Tuning a nanobody against a KfrA domain protein

The target is a bacterial protein containing a KfrA N-terminal DNA-binding domain, and the sequence used may be only part of it. The site is a mostly helical surface that mixes hydrophobic, polar and charged side chains.

Target sequence: MPNSYADVVERLCGEFDGRVPLSTVTQIVRQCYREASCTDSLANPNPPELEGLARKRLLTLSTSGGKTGSGDDTP

Starting nanobody (VHH, 121 residues): EVQLVESGGGVVQPGGSLRLSCAASGFTISDYDMYWYRQAAGIERELIASIADFDVKVYVDSVKGRFTISRDNSENTMYLQMNSLRAEDTGLYYCAALSIDSTRLGEPDYWGQGTLVTVSS

Modelled complex:
Amino acid sequence: MPNSYADVVERLCGEFDGRVPLSTVTQIVRQCYREASCTDSLANPNPPELEGLARKRLLTLSTSGGKTGSGDDTP
Amino acid sequence: EVQLVESGGGVVQPGGSLRLSCAASGFTISDYDMYWYRQAAGIERELIASIADFDVKVYVDSVKGRFTISRDNSENTMYLQMNSLRAEDTGLYYCAALSIDSTRLGEPDYWGQGTLVTVSS
Repeated sequence: MPNSYADVVERLCGEFDGRVPLSTVTQIVRQCYREASCTDSLANPNPPELEGLARKRLLTLSTSGGKTGSGDDTP
Repeated sequence: EVQLVESGGGVVQPGGSLRLSCAASGFTISDYDMYWYRQAAGIERELIASIADFDVKVYVDSVKGRFTISRDNSENTMYLQMNSLRAEDTGLYYCAALSIDSTRLGEPDYWGQGTLVTVSS
């Protein structure tokens, strides 16, 4: 079980190595963190909850991508 | 104008150490995910280390335990301390930045010019 925000990022980077770029993992964890904190609440998801939320999104990206595709942000 | 300027590269013997610096201007590094990449001749540029929110540091396995990424927000500068250098660490080292406010997924927004590290006996 992850113990911190840093541990969540590190674990997911290792889990998705070769499938999702490190920068994308970092961005997704941040998005999940901000969504939990963006309203009137300053409560953060605990590290295991954050990891679960972020893993779910990363799995969607890794299965929907399939190849070296950044063609959607290249005109 | 955004600018990233690497320095500290050079020639060093195996087992030696170097400290790279990446001085940023035109933006505040605490608002960005910061990265070190390296590129050996004839090989694709590879991400080797990152520093992000809350000073979260991540390394690829090949450098873990030997390299340390850090930053000094008061100097707007990122560093890479490289210890126990090996011949395979030879290459051009780049710093790069990606805005933490970006909702798009992609490659870094800004790149430095690179600083050369040569590990040779």

Residues are numbered sequentially along each chain, not by an antibody scheme. Every structure and binding outcome here comes from computation rather than experiment.

Round 1 makes the replacement D33N in CDR1, where Asp33 forms a salt bridge with target Arg30. Which way is binding predicted to move? Probably nowhere, and the starting design stays. Asn33 hydrogen-bonds to target Arg30 and the backbone of Thr26, while other contacts come and go. Hydrogen bonds seem able to stand in for the charge here.

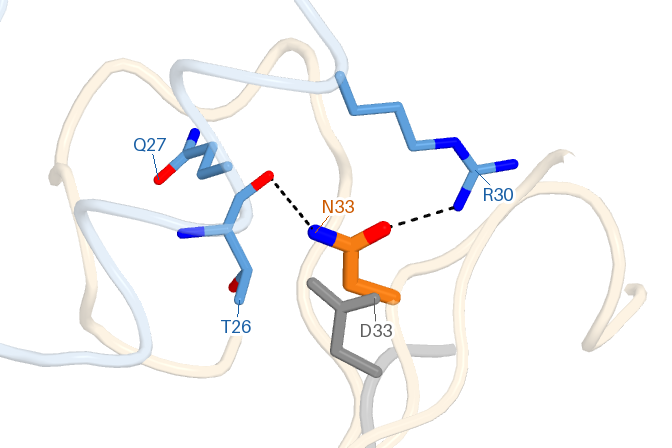
D33N, with the old side chain gray, the new one orange, and target Thr26, Gln27 and Arg30 blue. These views use one predicted model apiece and draw its polar contacts as dashes; the text follows the consensus of the predictions, so the two can differ.

In CDR3, Ile100 rests against target Arg30 and makes a backbone hydrogen bond to Arg34. Is the I100V variant a stronger or weaker binder than the best design so far? Weaker, by prediction, and it cannot be placed reliably. Valine may be too short to cover the arginine's hydrocarbon stem.

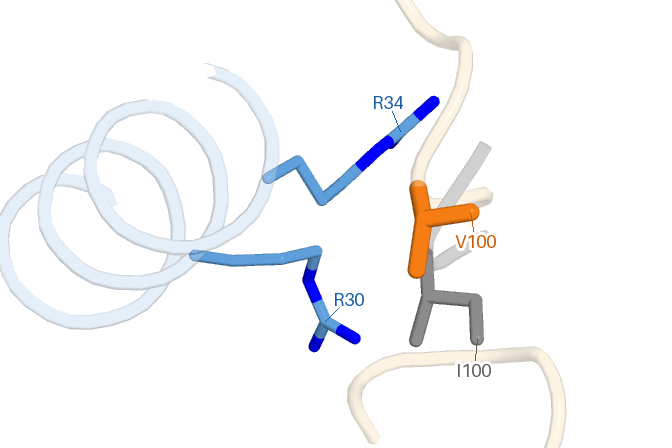
I100V beside target Arg30 and Arg34.

Leu98, also in CDR3, lies against target Gln27. How does L98I fare? It is predicted to fare better and is carried forward. Ile98 only grazes target Ser23 and Gln27, so the contacts do not explain the gain. Branching nearer the backbone may help shape the loop.

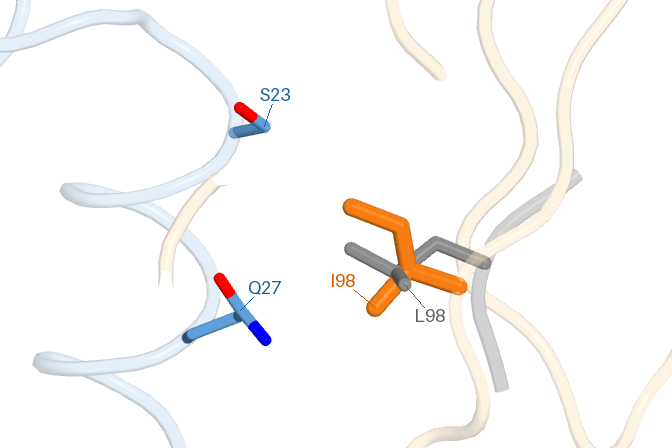
L98I beside target Ser23 and Gln27.

Val58 in CDR2 sits against target Cys13 and Leu22. If the best design so far acquires V58L, where is binding expected to go? Sharply downward, with no dependable bound arrangement. This hydrophobic patch probably fits valine too closely to admit a longer side chain.

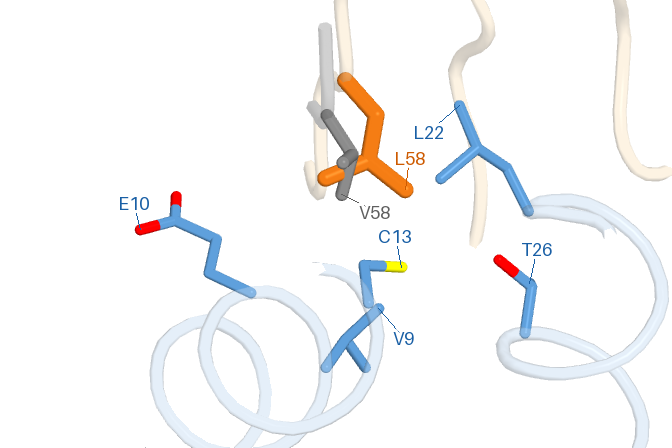
V58L among target Val9, Glu10, Cys13, Leu22 and Thr26.

Phe54 in CDR2 contacts target Tyr5 and Tyr33. Does F54I make a stronger or weaker binder? A far weaker one, as modelled, whose position on the target is uncertain. A flat ring likely meets the tyrosines in a way that a branched chain cannot.

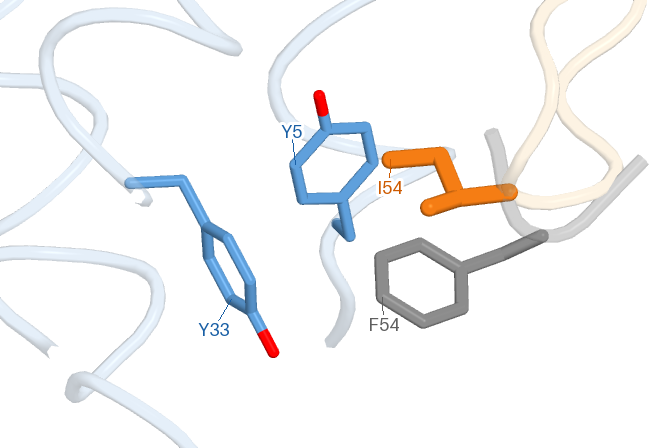
F54I laid onto the earlier design's pose, with target Tyr5 and Tyr33.

Its neighbor Asp53 touches target Tyr5 and forms a salt bridge with Arg30. How does D53Q compare with the best design so far? Predicted binding is far worse, and no convincing complex emerges. Glutamine can hydrogen-bond but is neutral, which suggests that the charge matters here.

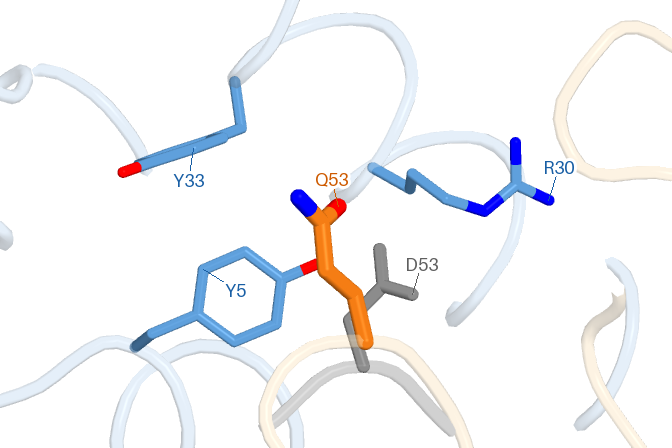
D53Q near target Tyr5, Arg30 and Tyr33.

Round 7 returns to binder Asp33 and its salt bridge with target Arg30. Which direction would D33E move binding? Downward, the prediction says. Glu33 keeps the bridge and adds packing and a hydrogen bond to target Thr26. Other contacts form too, but binder Arg104 loses its hydrogen bond to target Gln27, and binder Leu105 leaves target Thr24. The longer acid may nudge CDR3 aside, though D33N loses those same contacts without penalty, so the cause is unclear.

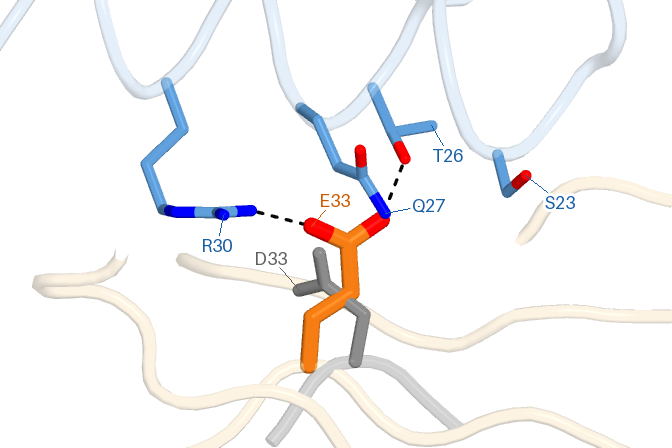
D33E near target Ser23, Thr26, Gln27 and Arg30.

D53E lengthens binder Asp53, the acid that meets target Tyr5 and Arg30. Is this variant stronger or weaker? Stronger, as computed, and it joins L98I in the best design so far. Glu53 gives up the tyrosine contact but keeps the salt bridge and now lies along target Arg30. Glutamine is about the same length and does badly, so the extra reach apparently helps only when it carries a negative charge.

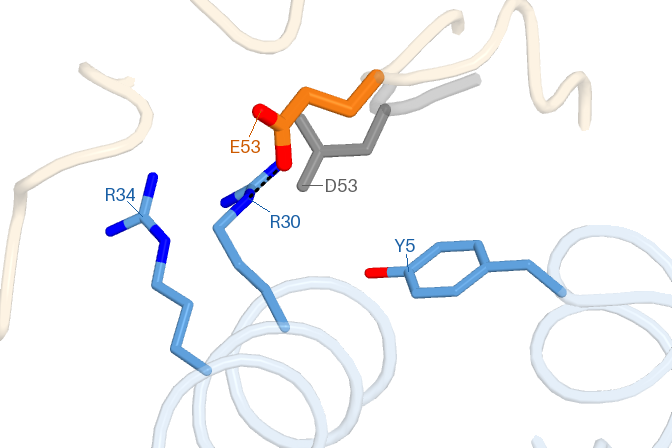
D53E near target Tyr5, Arg30 and Arg34.

Gly106 in CDR3 makes a backbone hydrogen bond to target Gln27. How does G106Y fare? Far worse in the prediction, with no trustworthy placement. The loop may need glycine's backbone freedom, or it may lack room for a ring.

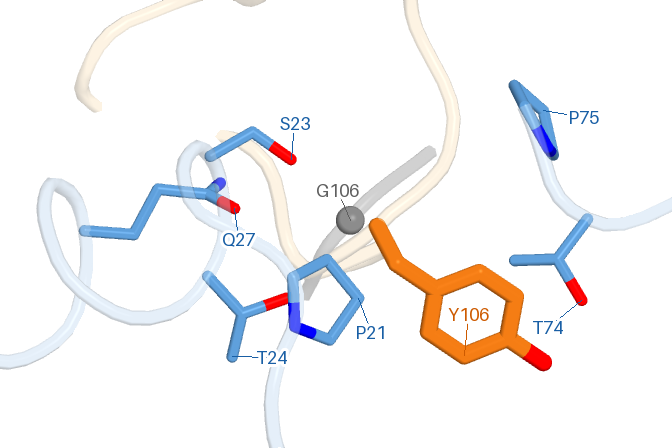
G106Y near target Pro21, Ser23, Thr24 and Gln27.

Suppose D33Y puts a ring in place of binder Asp33, still paired with target Arg30. Where does predicted binding go? Steeply down, and the binding mode becomes uncertain. Tyrosine probably crowds a space suited to a short polar group.

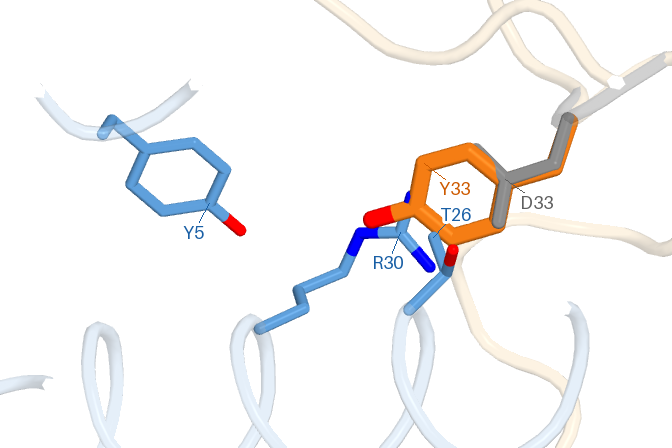
D33Y laid onto the earlier design's pose, with target Tyr5, Thr26 and Arg30.

Val56 in CDR2 nestles against target Tyr5, Ala6 and Val9. Is V56S stronger or weaker than the best design so far? It is predicted to be much weaker. Ser56 still reaches target Ala6 and Val9 but loses Tyr5, while binder Val58 picks up target Val9. A small hydroxyl side chain is likely a poor cover for this nonpolar surface.

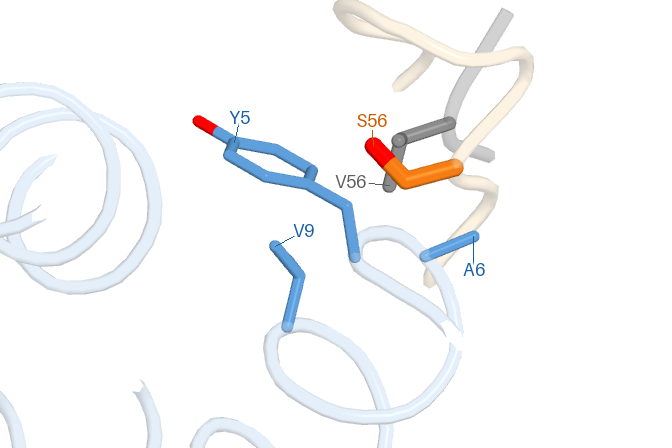
V56S beside target Tyr5, Ala6 and Val9.

Ala52 in CDR2 only brushes target Thr26 and Arg30. How does A52M do? Far worse, as modelled, and it finds no reliable fit. Light contact need not mean spare room, and methionine probably wedges the two surfaces apart.

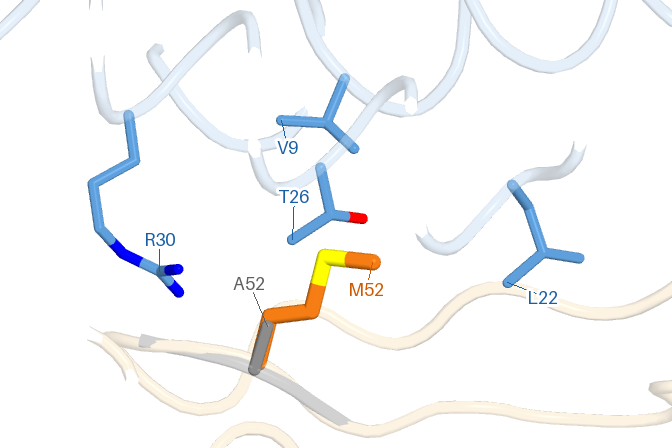
A52M laid onto the earlier design's pose, with target Val9, Leu22, Thr26 and Arg30.

Arg104 in CDR3 hydrogen-bonds through its backbone to target Gln27. Which way would R104I move binding? The prediction stays about flat, so arginine remains. Ile104 makes the same backbone bond, which suggests that the side chain contributes little.

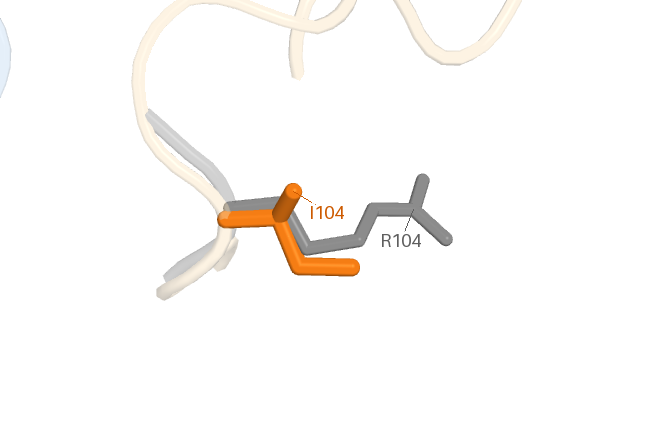
R104I, with no target residue close enough to be drawn.

Ser50 in CDR2 makes only glancing contact with target Leu22. Does S50I strengthen or weaken binding? It is predicted to weaken it. Ile50 presses against target Leu22 and Ser23, but the binder's framework Leu47 loses that leucine, and its Glu53 loses the salt bridge to target Arg30. The added bulk seems to displace more valuable interactions.

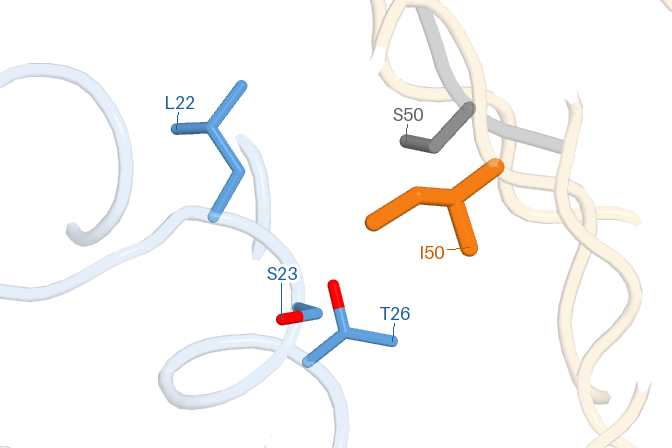
S50I beside target Leu22, Ser23 and Thr26.

Leu105 in CDR3 is tucked among target Thr24, Gln27, Ile28 and Leu61. How does L105D fare? Computed binding is far worse, with no credible docked structure. Burying a carboxylate in this largely nonpolar hollow would strip away its water with little in return.

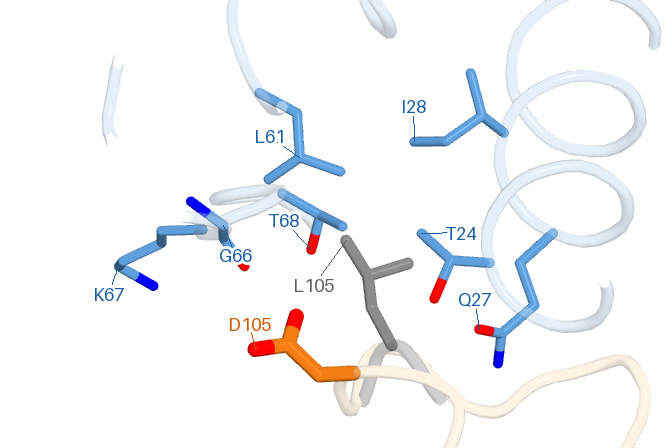
L105D among target Thr24, Gln27, Ile28 and Leu61.

Tyr35 in CDR1 leans on target Ser23. If the best design so far acquires Y35H, which way does binding move? Upward, by prediction, and the replacement is kept. His35 holds the same contact, while binder Asp33 gains a hydrogen bond to target Thr26, and binder Ala52 and Val60 settle against target Thr26 and Leu22, respectively. The smaller ring may let the surfaces draw closer.

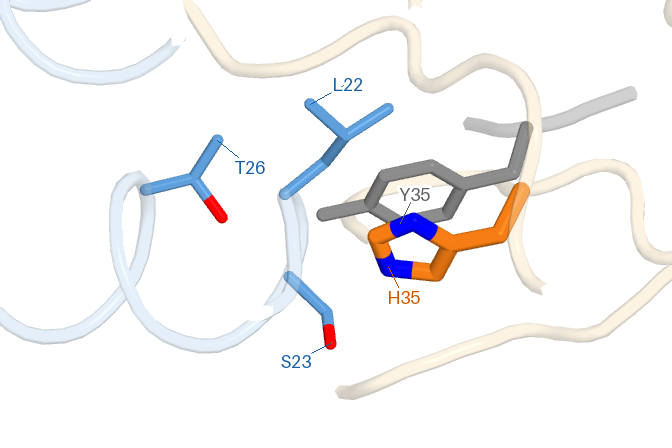
Y35H beside target Leu22, Ser23 and Thr26.

Binder Asp33 now engages both target Thr26 and Arg30. Is D33F a stronger or weaker binder? Far weaker, as predicted. Phe33 lies against target Gln27 and Arg30, and some contacts appear elsewhere, but the aspartate's hydrogen bond and salt bridge are gone. Packing apparently cannot make up for them.

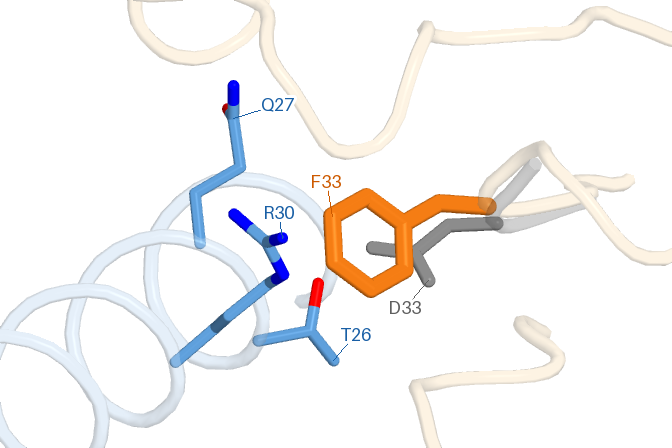
D33F near target Thr26, Gln27 and Arg30.

Binder Ile98 just skims target Ser23 and Gln27. How does I98T compare with the best design so far? It is expected to bind worse. Thr98 keeps only a faint touch on target Gln27, and binder Asp33 and Ala52 lose their hold on target Thr26. Threonine branches as isoleucine does, so hydrophobic bulk probably matters alongside shape.

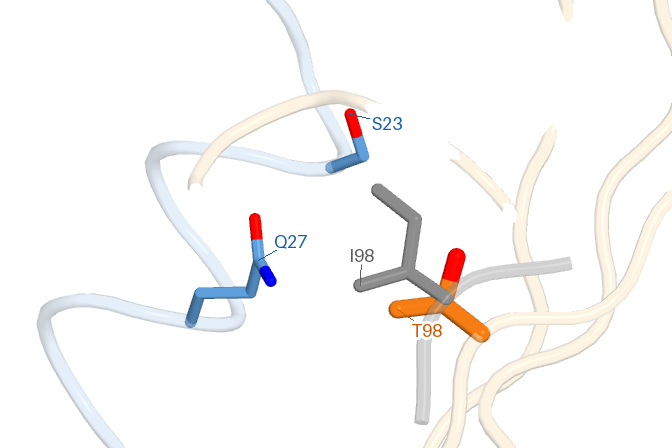
I98T beside target Ser23 and Gln27.

Binder Val56 now rests on target Ala6 and Val9. Where would V56F take predicted binding? Far downward, leaving no well-defined complex. Since serine also does badly, the position seems to need a side chain that is both nonpolar and compact.

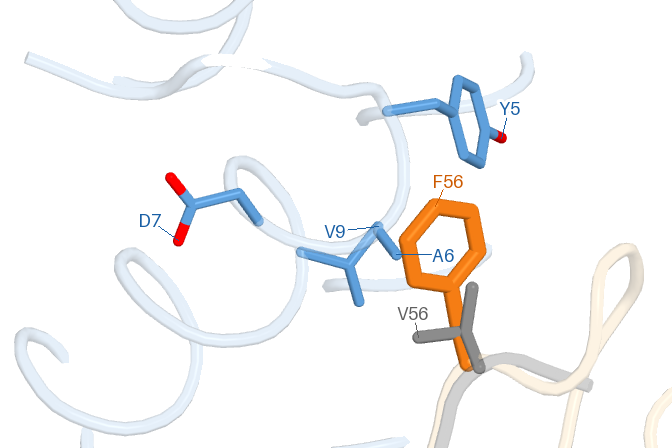
V56F laid onto the earlier design's pose, with target Tyr5, Ala6, Asp7 and Val9.

The best design overall is Y35H+D53E+L98I. It is predicted to bind far better than the starting nanobody, and its interface is modelled with confidence.

Final sequence: EVQLVESGGGVVQPGGSLRLSCAASGFTISDYDMHWYRQAAGIERELIASIAEFDVKVYVDSVKGRFTISRDNSENTMYLQMNSLRAEDTGLYYCAAISIDSTRLGEPDYWGQGTLVTVSS

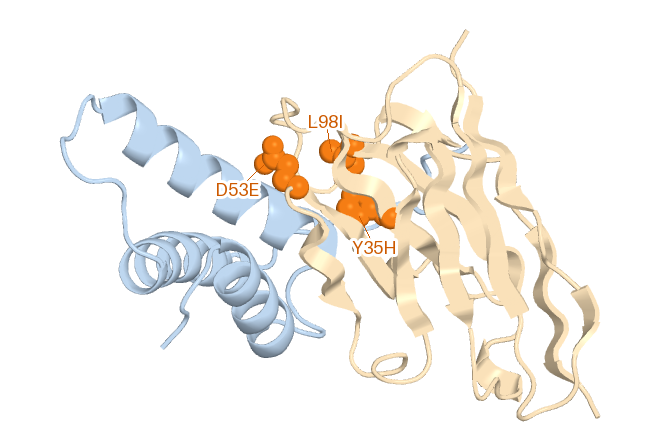
The final complex, with the target pale blue, the binder pale orange, and side chains that differ from the start as orange spheres.

The predictions favor a binder that meets the target's arginines with acids of suitable length. Target Arg30 pairs with binder Glu53, where both charge and reach appear to count, and with binder Asp33, where a short polar side chain serves best. Target Arg34 pairs with binder Asp101, which no round tests.

Around these charges they favor closely fitted nonpolar groups: a ring at binder position 54 against target Tyr5, valines at binder 56 and 58 over target Ala6, Val9, Cys13 and Leu22, isoleucine at binder 100 along target Arg30, and leucine at binder 105 beside target Ile28 and Leu61. The binder's His35 and Ile98 seem to help indirectly, by seating their neighbors. The backbone at binder 104 and 106 holds target Gln27, with some latitude in the side chain at 104 and glycine preferred at 106.

They disfavor extra bulk at binder positions 33, 50, 52, 56, 58 and 106, loss of the charge at 53 or the ring at 54, a shorter side chain at 100, and polar replacements at 56, 98 and 105.